Biochemist: The target is a methyl-accepting chemotaxis protein from Enterobacteriaceae.

Target sequence: KIADIISVIDGIAFQTNILALNAAVEAARAGEQGRGFAVVAGEVRNLAQRSAQAAREIKTLIEDSVGKVDVGSTLVESAGETMAEIVRA

Starting binder: DLVDKIKDAYERVKDIIKEIKKAIKEVKDSKEISPKQKKIFIKLLKKLAEILKKFAKEIKKLIKEFEKNN

The predicted pose of the binder on its target:
Amino acid sequence: KIADIISVIDGIAFQTNILALNAAVEAARAGEQGRGFAVVAGEVRNLAQRSAQAAREIKTLIEDSVGKVDVGSTLVESAGETMAEIVRA
Amino acid sequence: DLVDKIKDAYERVKDIIKEIKKAIKEVKDSKEISPKQKKIFIKLLKKLAEILKKFAKEIKKLIKEFEKNN
């Protein structure tokens, strides 16, 4: 079922971003210690950032393919229209 | 067109997994990283590779579903 697969992929993309952020933070801390860790720490950071980027790209592609339903954005636009009506009243 | 874009992203994820495995080996062999930091980097990189492998499997399932429904 496509909807179930998309839901799992979305969860994995979120977890990937969190882990990639953690890896990037640890890499930055290693470089800060000034022990010549910069090259390897930079490579770890680069891979983490590229992984997060790939996860975001796939999530975006999936969101475009499934449709444009964004309940939050729809509600915001509806609230704006309601506010305009109140102002006229 | 969409399926082709998803297939391209799938291959990119597979390539990143290969690069992570190489990076784990480089971290293990590095003389510039303390043993404590090696543990941290390797643990995070292994977890990242594991999650990306699951990601790739789910993307492959999605590609198969789209191809069936074309």

Structural biologist: Every structure and outcome here is inferred from computer predictions, and none is measured.

Biochemist: What does p.Glu19Leu/p.Ile33Val/p.Glu58Lys do to the starting binder?

Structural biologist: Predicted affinity is lower, so the start remains the current lead. Binder Glu19 normally forms a salt bridge with target Arg50, Ile33 meets target Phe37 and Val40, and Glu58 meets target Val8 and Ile9. Leucine cannot keep that bridge, but the variant has no reliable placement, leaving the cause uncertain.

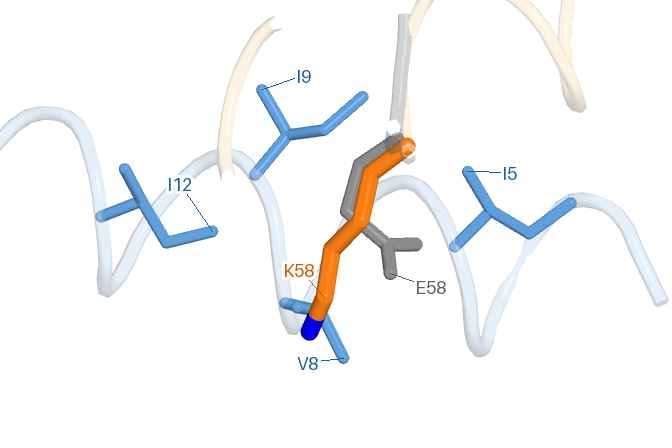
Substitution p.Glu58Lys, overlaid on the earlier pose near target Val8 and Ile9, with the old side chain gray, the new orange and target residues blue. The close-ups each come from a single predicted structure, whose polar contacts are dashed; the text follows the consensus of the predictions, so the two can differ.

Biochemist: And p.Val13Asp/p.Ile16Val/p.Leu48Lys?

Structural biologist: This is expected to reduce affinity, and no convincing complex emerges. In the current lead, binder Ile16 and Leu48 flank target Ser51, while Val13 grazes target Ala54 and Ile58. Putting two charges into this mostly nonpolar face plausibly costs too much, since both must shed water.

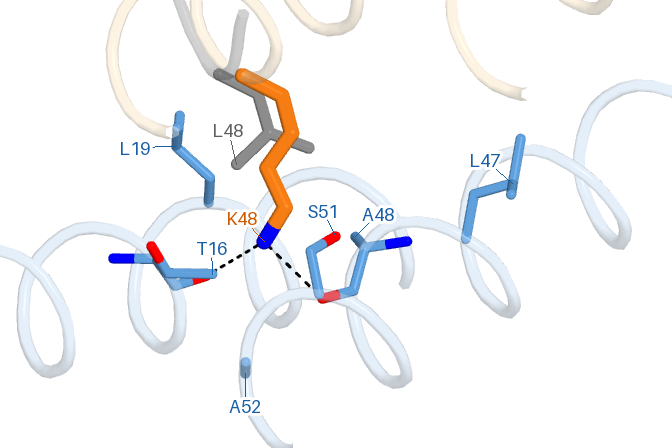
Substitution p.Leu48Lys near target Leu19, Leu47 and Ser51.

Biochemist: How about p.Arg12Lys/p.Leu52Gln/p.Lys61Arg?

Structural biologist: Predicted affinity is essentially unchanged, so the current lead stays. Binder Lys12 gains a salt bridge to target Glu57, Gln52 hydrogen-bonds to target Thr16, and Arg61 leans on target Ile5, all from previously marginal positions. Lost contacts with target Asn22, Ala27 and Ala30 may offset this.

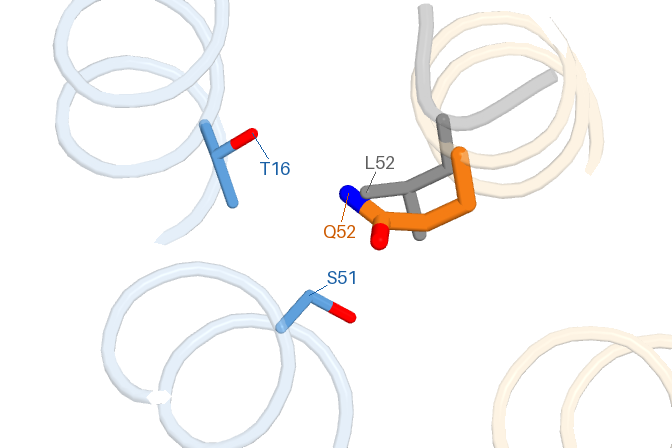
Substitution p.Leu52Gln beside target Thr16 and Ser51.

Biochemist: What comes of p.Ser30Met/p.Gln37Ile/p.Leu48Gln?

Structural biologist: Lower predicted affinity, with no dependable binding arrangement. The variant alters binder Ser30, near target Val40, and Gln37, against target Ala30 and Phe37. It also again makes binder Leu48 polar, hinting that this position needs a hydrophobe, though neither variant isolates it.

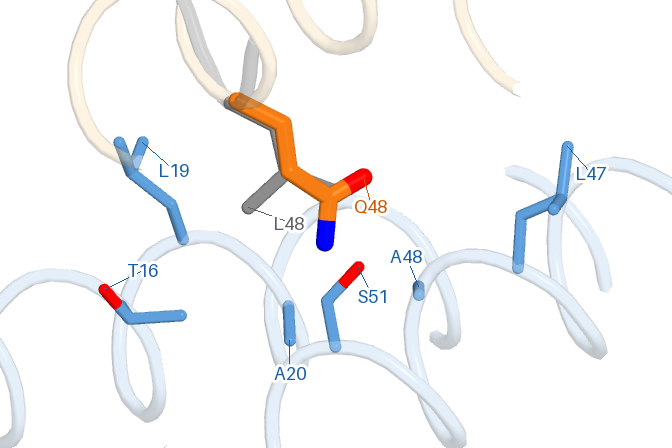
Substitution p.Leu48Gln, overlaid on the earlier pose near target Leu19, Leu47 and Ser51.

Biochemist: Next, p.Lys47Met/p.Ile59Val/p.Phe66Val in the second helix?

Structural biologist: Affinity is expected to stay about level, and nothing carries forward. Binder Met47 meets target Leu19 as lysine does. Val59 keeps target Ile58 and adds target Ile9, while the smaller Val66 largely lets go of target Ile2. These positions seem fairly tolerant.

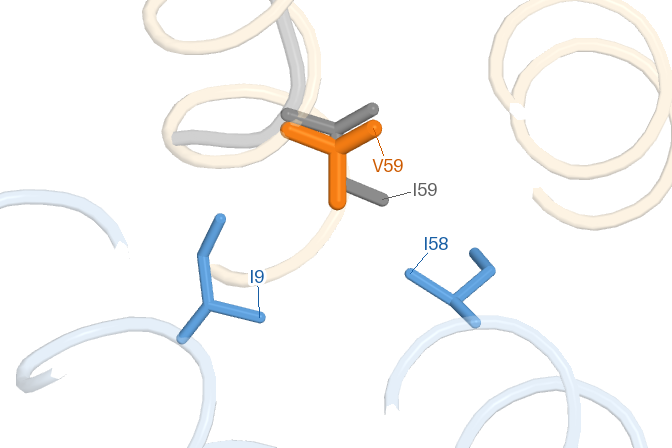
Substitution p.Ile59Val beside target Ile9 and Ile58.

Biochemist: What about p.Phe41Leu alone?

Structural biologist: It is expected to enhance affinity and becomes the current lead. In the binder's second helix, phenylalanine spans target Glu26, Ala27, Ala30, Ala41 and Val44, whereas leucine settles against target Phe37, Val40 and Ala41. The smaller, more flexible side chain probably fits this hydrophobic patch better.

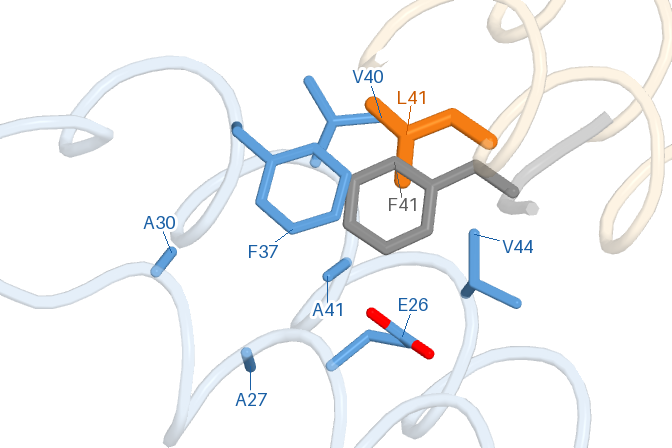
Substitution p.Phe41Leu among target Glu26, Phe37, Val40 and Ala41.

Biochemist: And p.Ile51Leu alone?

Structural biologist: Predicted affinity hardly moves, so it is not kept. Binder Leu51 retains isoleucine's contact with target Gln15 and adds target Leu19, while binder Ile6 loses target Ile62. Either aliphatic shape appears acceptable here.

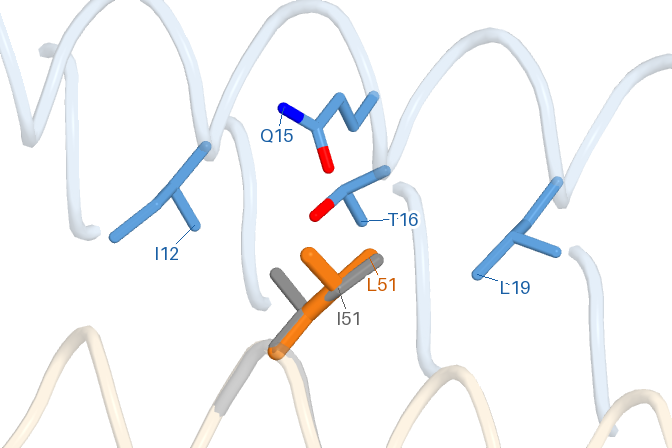
Substitution p.Ile51Leu beside target Gln15 and Leu19.

Biochemist: How does p.Leu41Phe/p.Lys54Arg/p.Glu58Leu fare?

Structural biologist: Predicted affinity is much lower, and the binder cannot be placed reliably. Restoring binder Phe41 reverses the earlier gain, but the starting design docks with it. The changes to binder Lys54 and Glu58, both near target Val8, therefore probably contribute too.

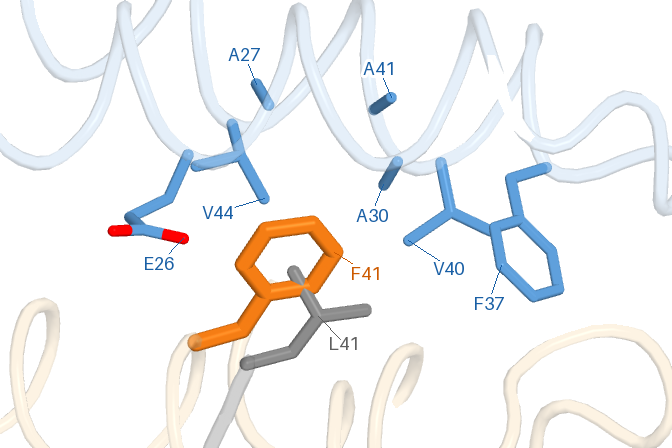
Substitution p.Leu41Phe among target Phe37, Val40 and Ala41.

Biochemist: What happens with p.Leu2Ile/p.Ala9Ile/p.Ile51Leu?

Structural biologist: Predicted affinity is much higher, and all three enter the current lead. In the first helix, binder Ala9 reaches only target Ile58, while isoleucine also covers target Ala54 and Glu57. Binder Ile2 loosens against target Leu61, Ile62 and Ser65, and Leu51 again adds target Leu19. Since p.Ile51Leu alone is neutral, filling space at position 9 is an attractive explanation, though untested separately.

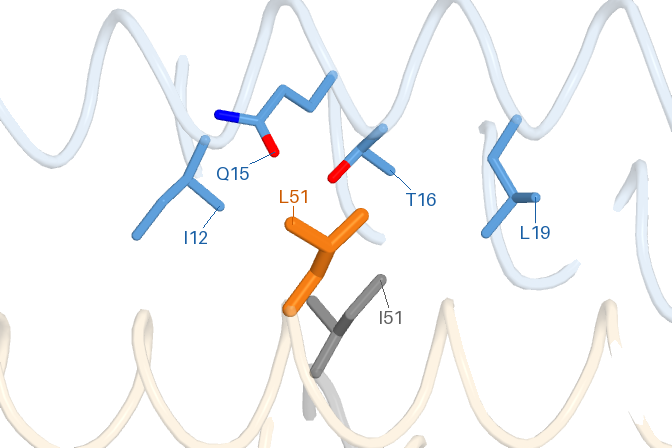
Substitution p.Ile51Leu near target Ile12, Gln15 and Leu19.

Biochemist: And p.Arg12Ala/p.Leu51Gly/p.Glu65Asp?

Structural biologist: Expect a sharp reduction in affinity, with no trustworthy pose. Alanine cannot reproduce binder Arg12's salt bridge to target Glu57, and aspartate shortens binder Glu65 beside target Ile2. Glycine removes the side chain covering target Gln15 and Leu19, and may also weaken the binder's helix.

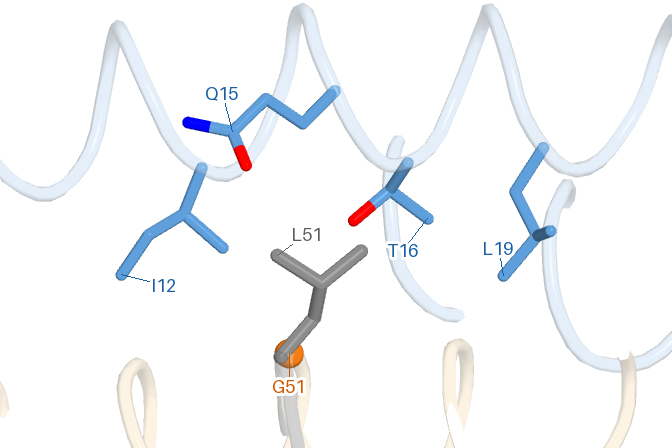
Substitution p.Leu51Gly, overlaid on the earlier pose near target Gln15 and Leu19.

Biochemist: What of p.Ile2Ala/p.Ile6Lys/p.Phe55Leu?

Structural biologist: Predicted affinity is far lower. Binder Phe55 spans target Ile9, Ile12, Ala54, Ala55 and Ile58; leucine reaches target Ile5 but keeps only Ile9 and Ala55. Binder Lys6 meets target Ile58, Ala2 loses its slight contact, and Glu65 and Phe66 release target Ile2. Reduced hydrophobic coverage probably loosens this end.

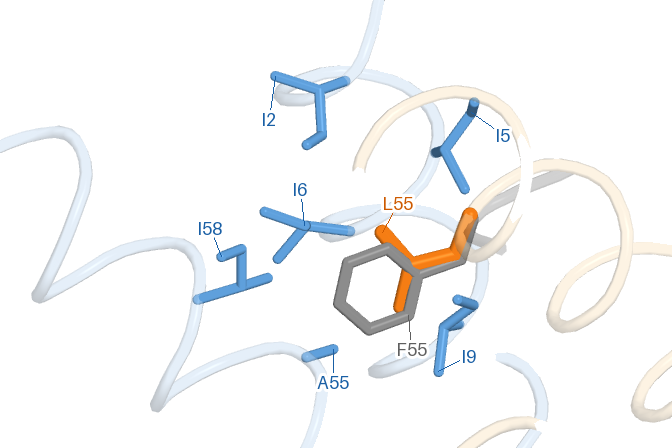
Substitution p.Phe55Leu near target Ile9, Ala55 and Ile58, with the old binder overlaid on the new pose.

Biochemist: Then p.Val13Ile/p.Leu51Arg/p.Phe55Trp?

Structural biologist: This is expected to reduce affinity greatly, leaving no credible docking. Binder Val13 only skims target Ala54, so the other substitutions look more suspect. Arg51 would bring charge beside target Leu19, and Trp55 may overfill the site around target Ile12 and Ala55.

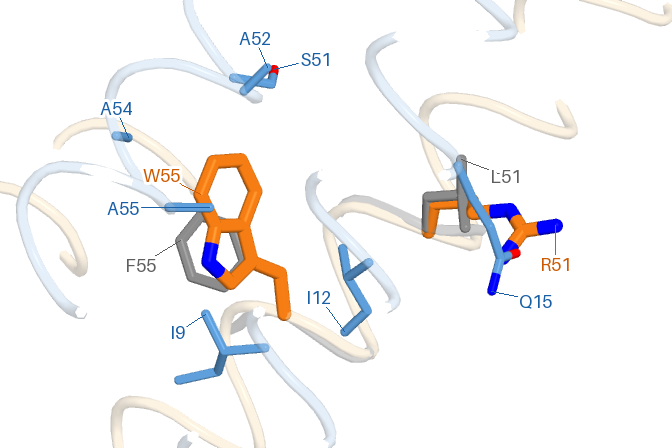
Substitutions p.Phe55Trp and p.Leu51Arg, overlaid on the earlier pose near target Ile12, Gln15 and Ala55.

Biochemist: What does p.Ile33Tyr do in the connecting loop?

Structural biologist: On its own, it makes predicted affinity much lower. Binder Ile33 rests on target Gly36, which has no side chain and allows a close approach. A large aromatic ring may not fit there, although the variant's position is too uncertain to show a clash.

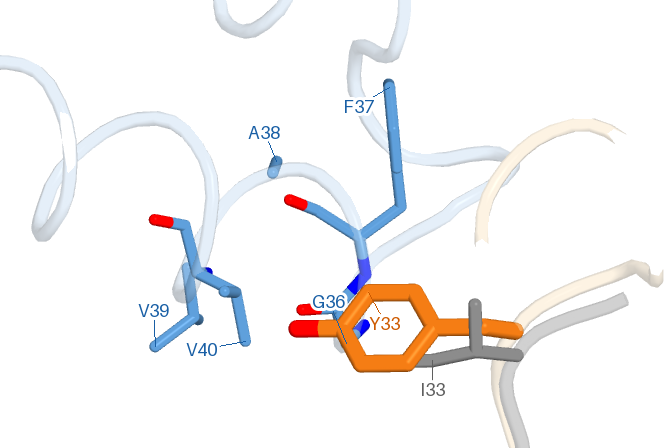
Substitution p.Ile33Tyr, overlaid on the earlier pose near target Gly36, Phe37 and Val40.

Biochemist: And p.Lys5Met/p.Val27Lys/p.Leu44Ile?

Structural biologist: Predicted affinity drops steeply, and the binder shifts. Its residue 5 moves from target Leu61 to Ala54, and residue 27 trades target Val40 for a hydrogen bond to the backbone of target Gln33. Binder Ile44 keeps target Ala23 and adds Glu26 and Phe37, but binder Ile9 loses its previous partners. The new contacts apparently cannot compensate.

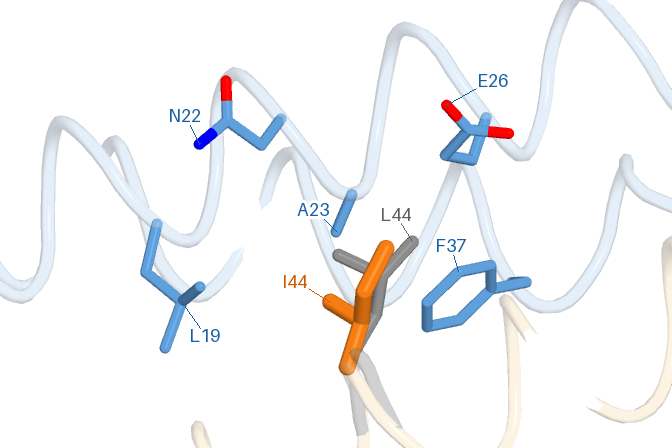
Substitution p.Leu44Ile near target Ala23, Glu26 and Phe37, with the old binder overlaid on the new pose.

Biochemist: How about p.Ala23Leu in the first helix?

Structural biologist: Predicted affinity is higher, making this the current lead. Binder Ala23 makes no lasting contact, whereas leucine reaches target Val40 and Glu43, and binder Ile33 regains target Phe37. The longer, helix-friendly side chain likely fills a gap between the proteins.

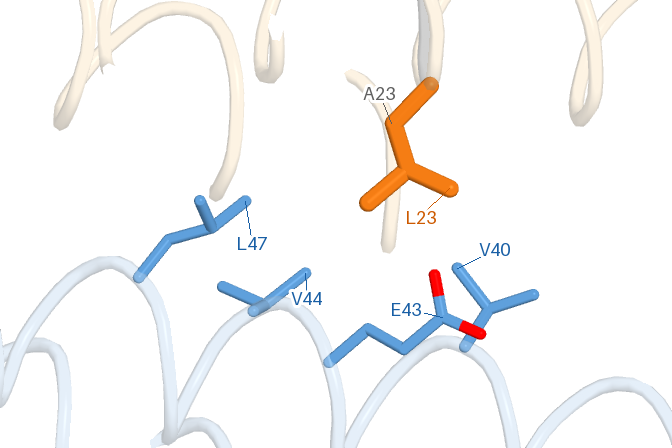
Substitution p.Ala23Leu beside target Val40 and Glu43.

Biochemist: What follows from p.Ile6Leu/p.Val27Ile/p.Glu65Tyr?

Structural biologist: These are expected to reduce affinity. Binder positions 6, 27 and 65 keep their respective target partners, Ile58, Val40 and Ile2, and binder Ile33 merely exchanges target Phe37 for Val40. The contacts offer no clear explanation.

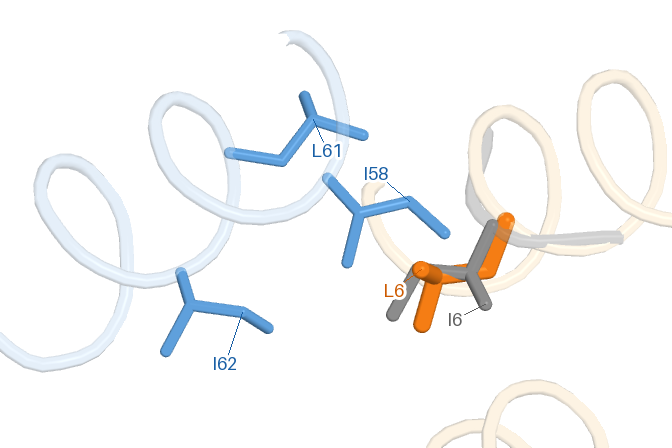
Substitution p.Ile6Leu near target Ile58, Leu61 and Ile62.

Biochemist: And p.Leu44Met/p.Leu52Asp/p.Ala56Leu?

Structural biologist: Together they are expected to enhance affinity, and the current lead takes all three. Binder Leu44 touches only target Ala23, while flexible methionine also reaches target Leu19, Asn22 and Val44. Binder Asp52 replaces packing against target Ser51 with a hydrogen bond, and position 56 stays out of contact. Broader packing and the polar pairing could both help.

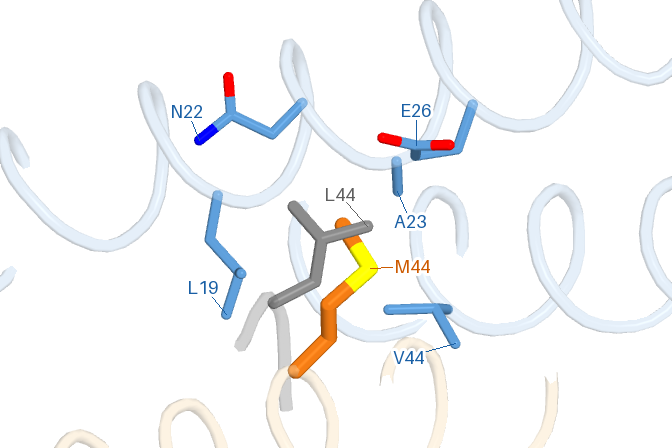
Substitution p.Leu44Met among target Leu19, Asn22, Ala23 and Val44.

Biochemist: What about p.Asp1Tyr/p.Leu23Val/p.Met44Ile?

Structural biologist: Predicted affinity is considerably lower. Binder Val23 only brushes target Val40 and Glu43, Ile44 loses target Ala23, and position 1 remains uninvolved. Both valine and isoleucine are shorter and branch near the backbone, so they probably fill these spaces less well.

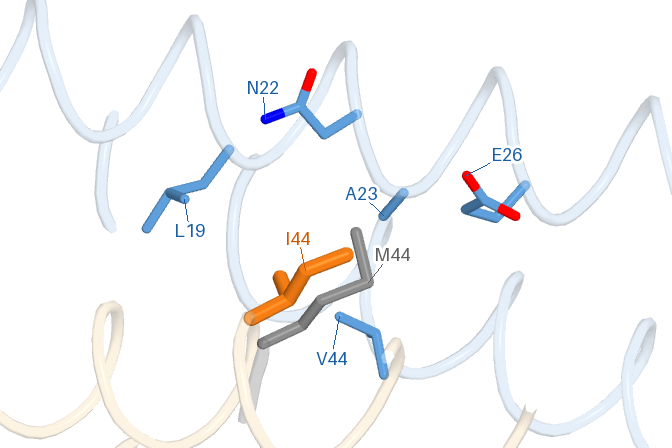
Substitution p.Met44Ile among target Leu19, Asn22, Ala23 and Val44.

Biochemist: And p.Gln37Glu?

Structural biologist: No appreciable change in affinity is predicted, so glutamine stays. Both binder side chains lie against target Phe37, suggesting that their similar shape matters more than charge.

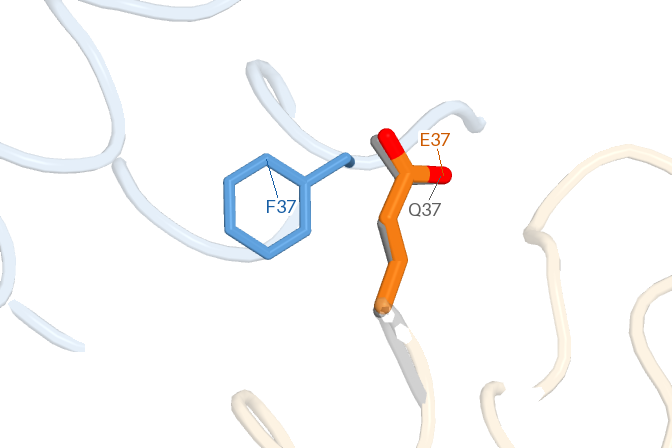
Substitution p.Gln37Glu beside target Phe37.

Biochemist: Which design is best overall?

Structural biologist: The one carrying p.Leu2Ile/p.Ala9Ile/p.Ala23Leu/p.Phe41Leu/p.Leu44Met/p.Ile51Leu/p.Leu52Asp/p.Ala56Leu. Its predicted affinity is much higher than the start's, and its interface is modelled with confidence.

Final binder: DIVDKIKDIYERVKDIIKEIKKLIKEVKDSKEISPKQKKILIKMLKKLAELDKKFLKEIKKLIKEFEKNN

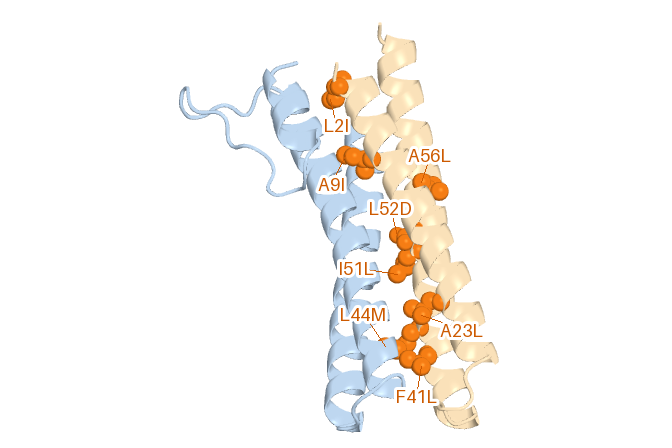
The final complex, with the target pale blue, the binder pale orange and side chains differing from the start as orange spheres.

Biochemist: So what does this target want from a binder?

Structural biologist: The predictions favor two helices presenting a long, closely fitted hydrophobic face. The clearest evidence supports leucine at binder positions 23 and 41, around target Val40, each isolated by a single substitution.

Evidence from combined substitutions favors binder Ile9 and Phe55 around target Ile58, flexible Met44 over target Ala23, and Leu48 against target Leu19 and Leu47. Binder position 51 accepts leucine or isoleucine. The favored design also pairs binder Arg12 with target Glu57, Glu19 with target Arg50, and Asp52 with target Ser51, though none is tested alone.

The predictions argue against tyrosine at binder position 33 and phenylalanine at 41. More tentatively, avoid polar residues at 48, glycine or arginine at 51, resizing Phe55, and short branched side chains at 23 and 44.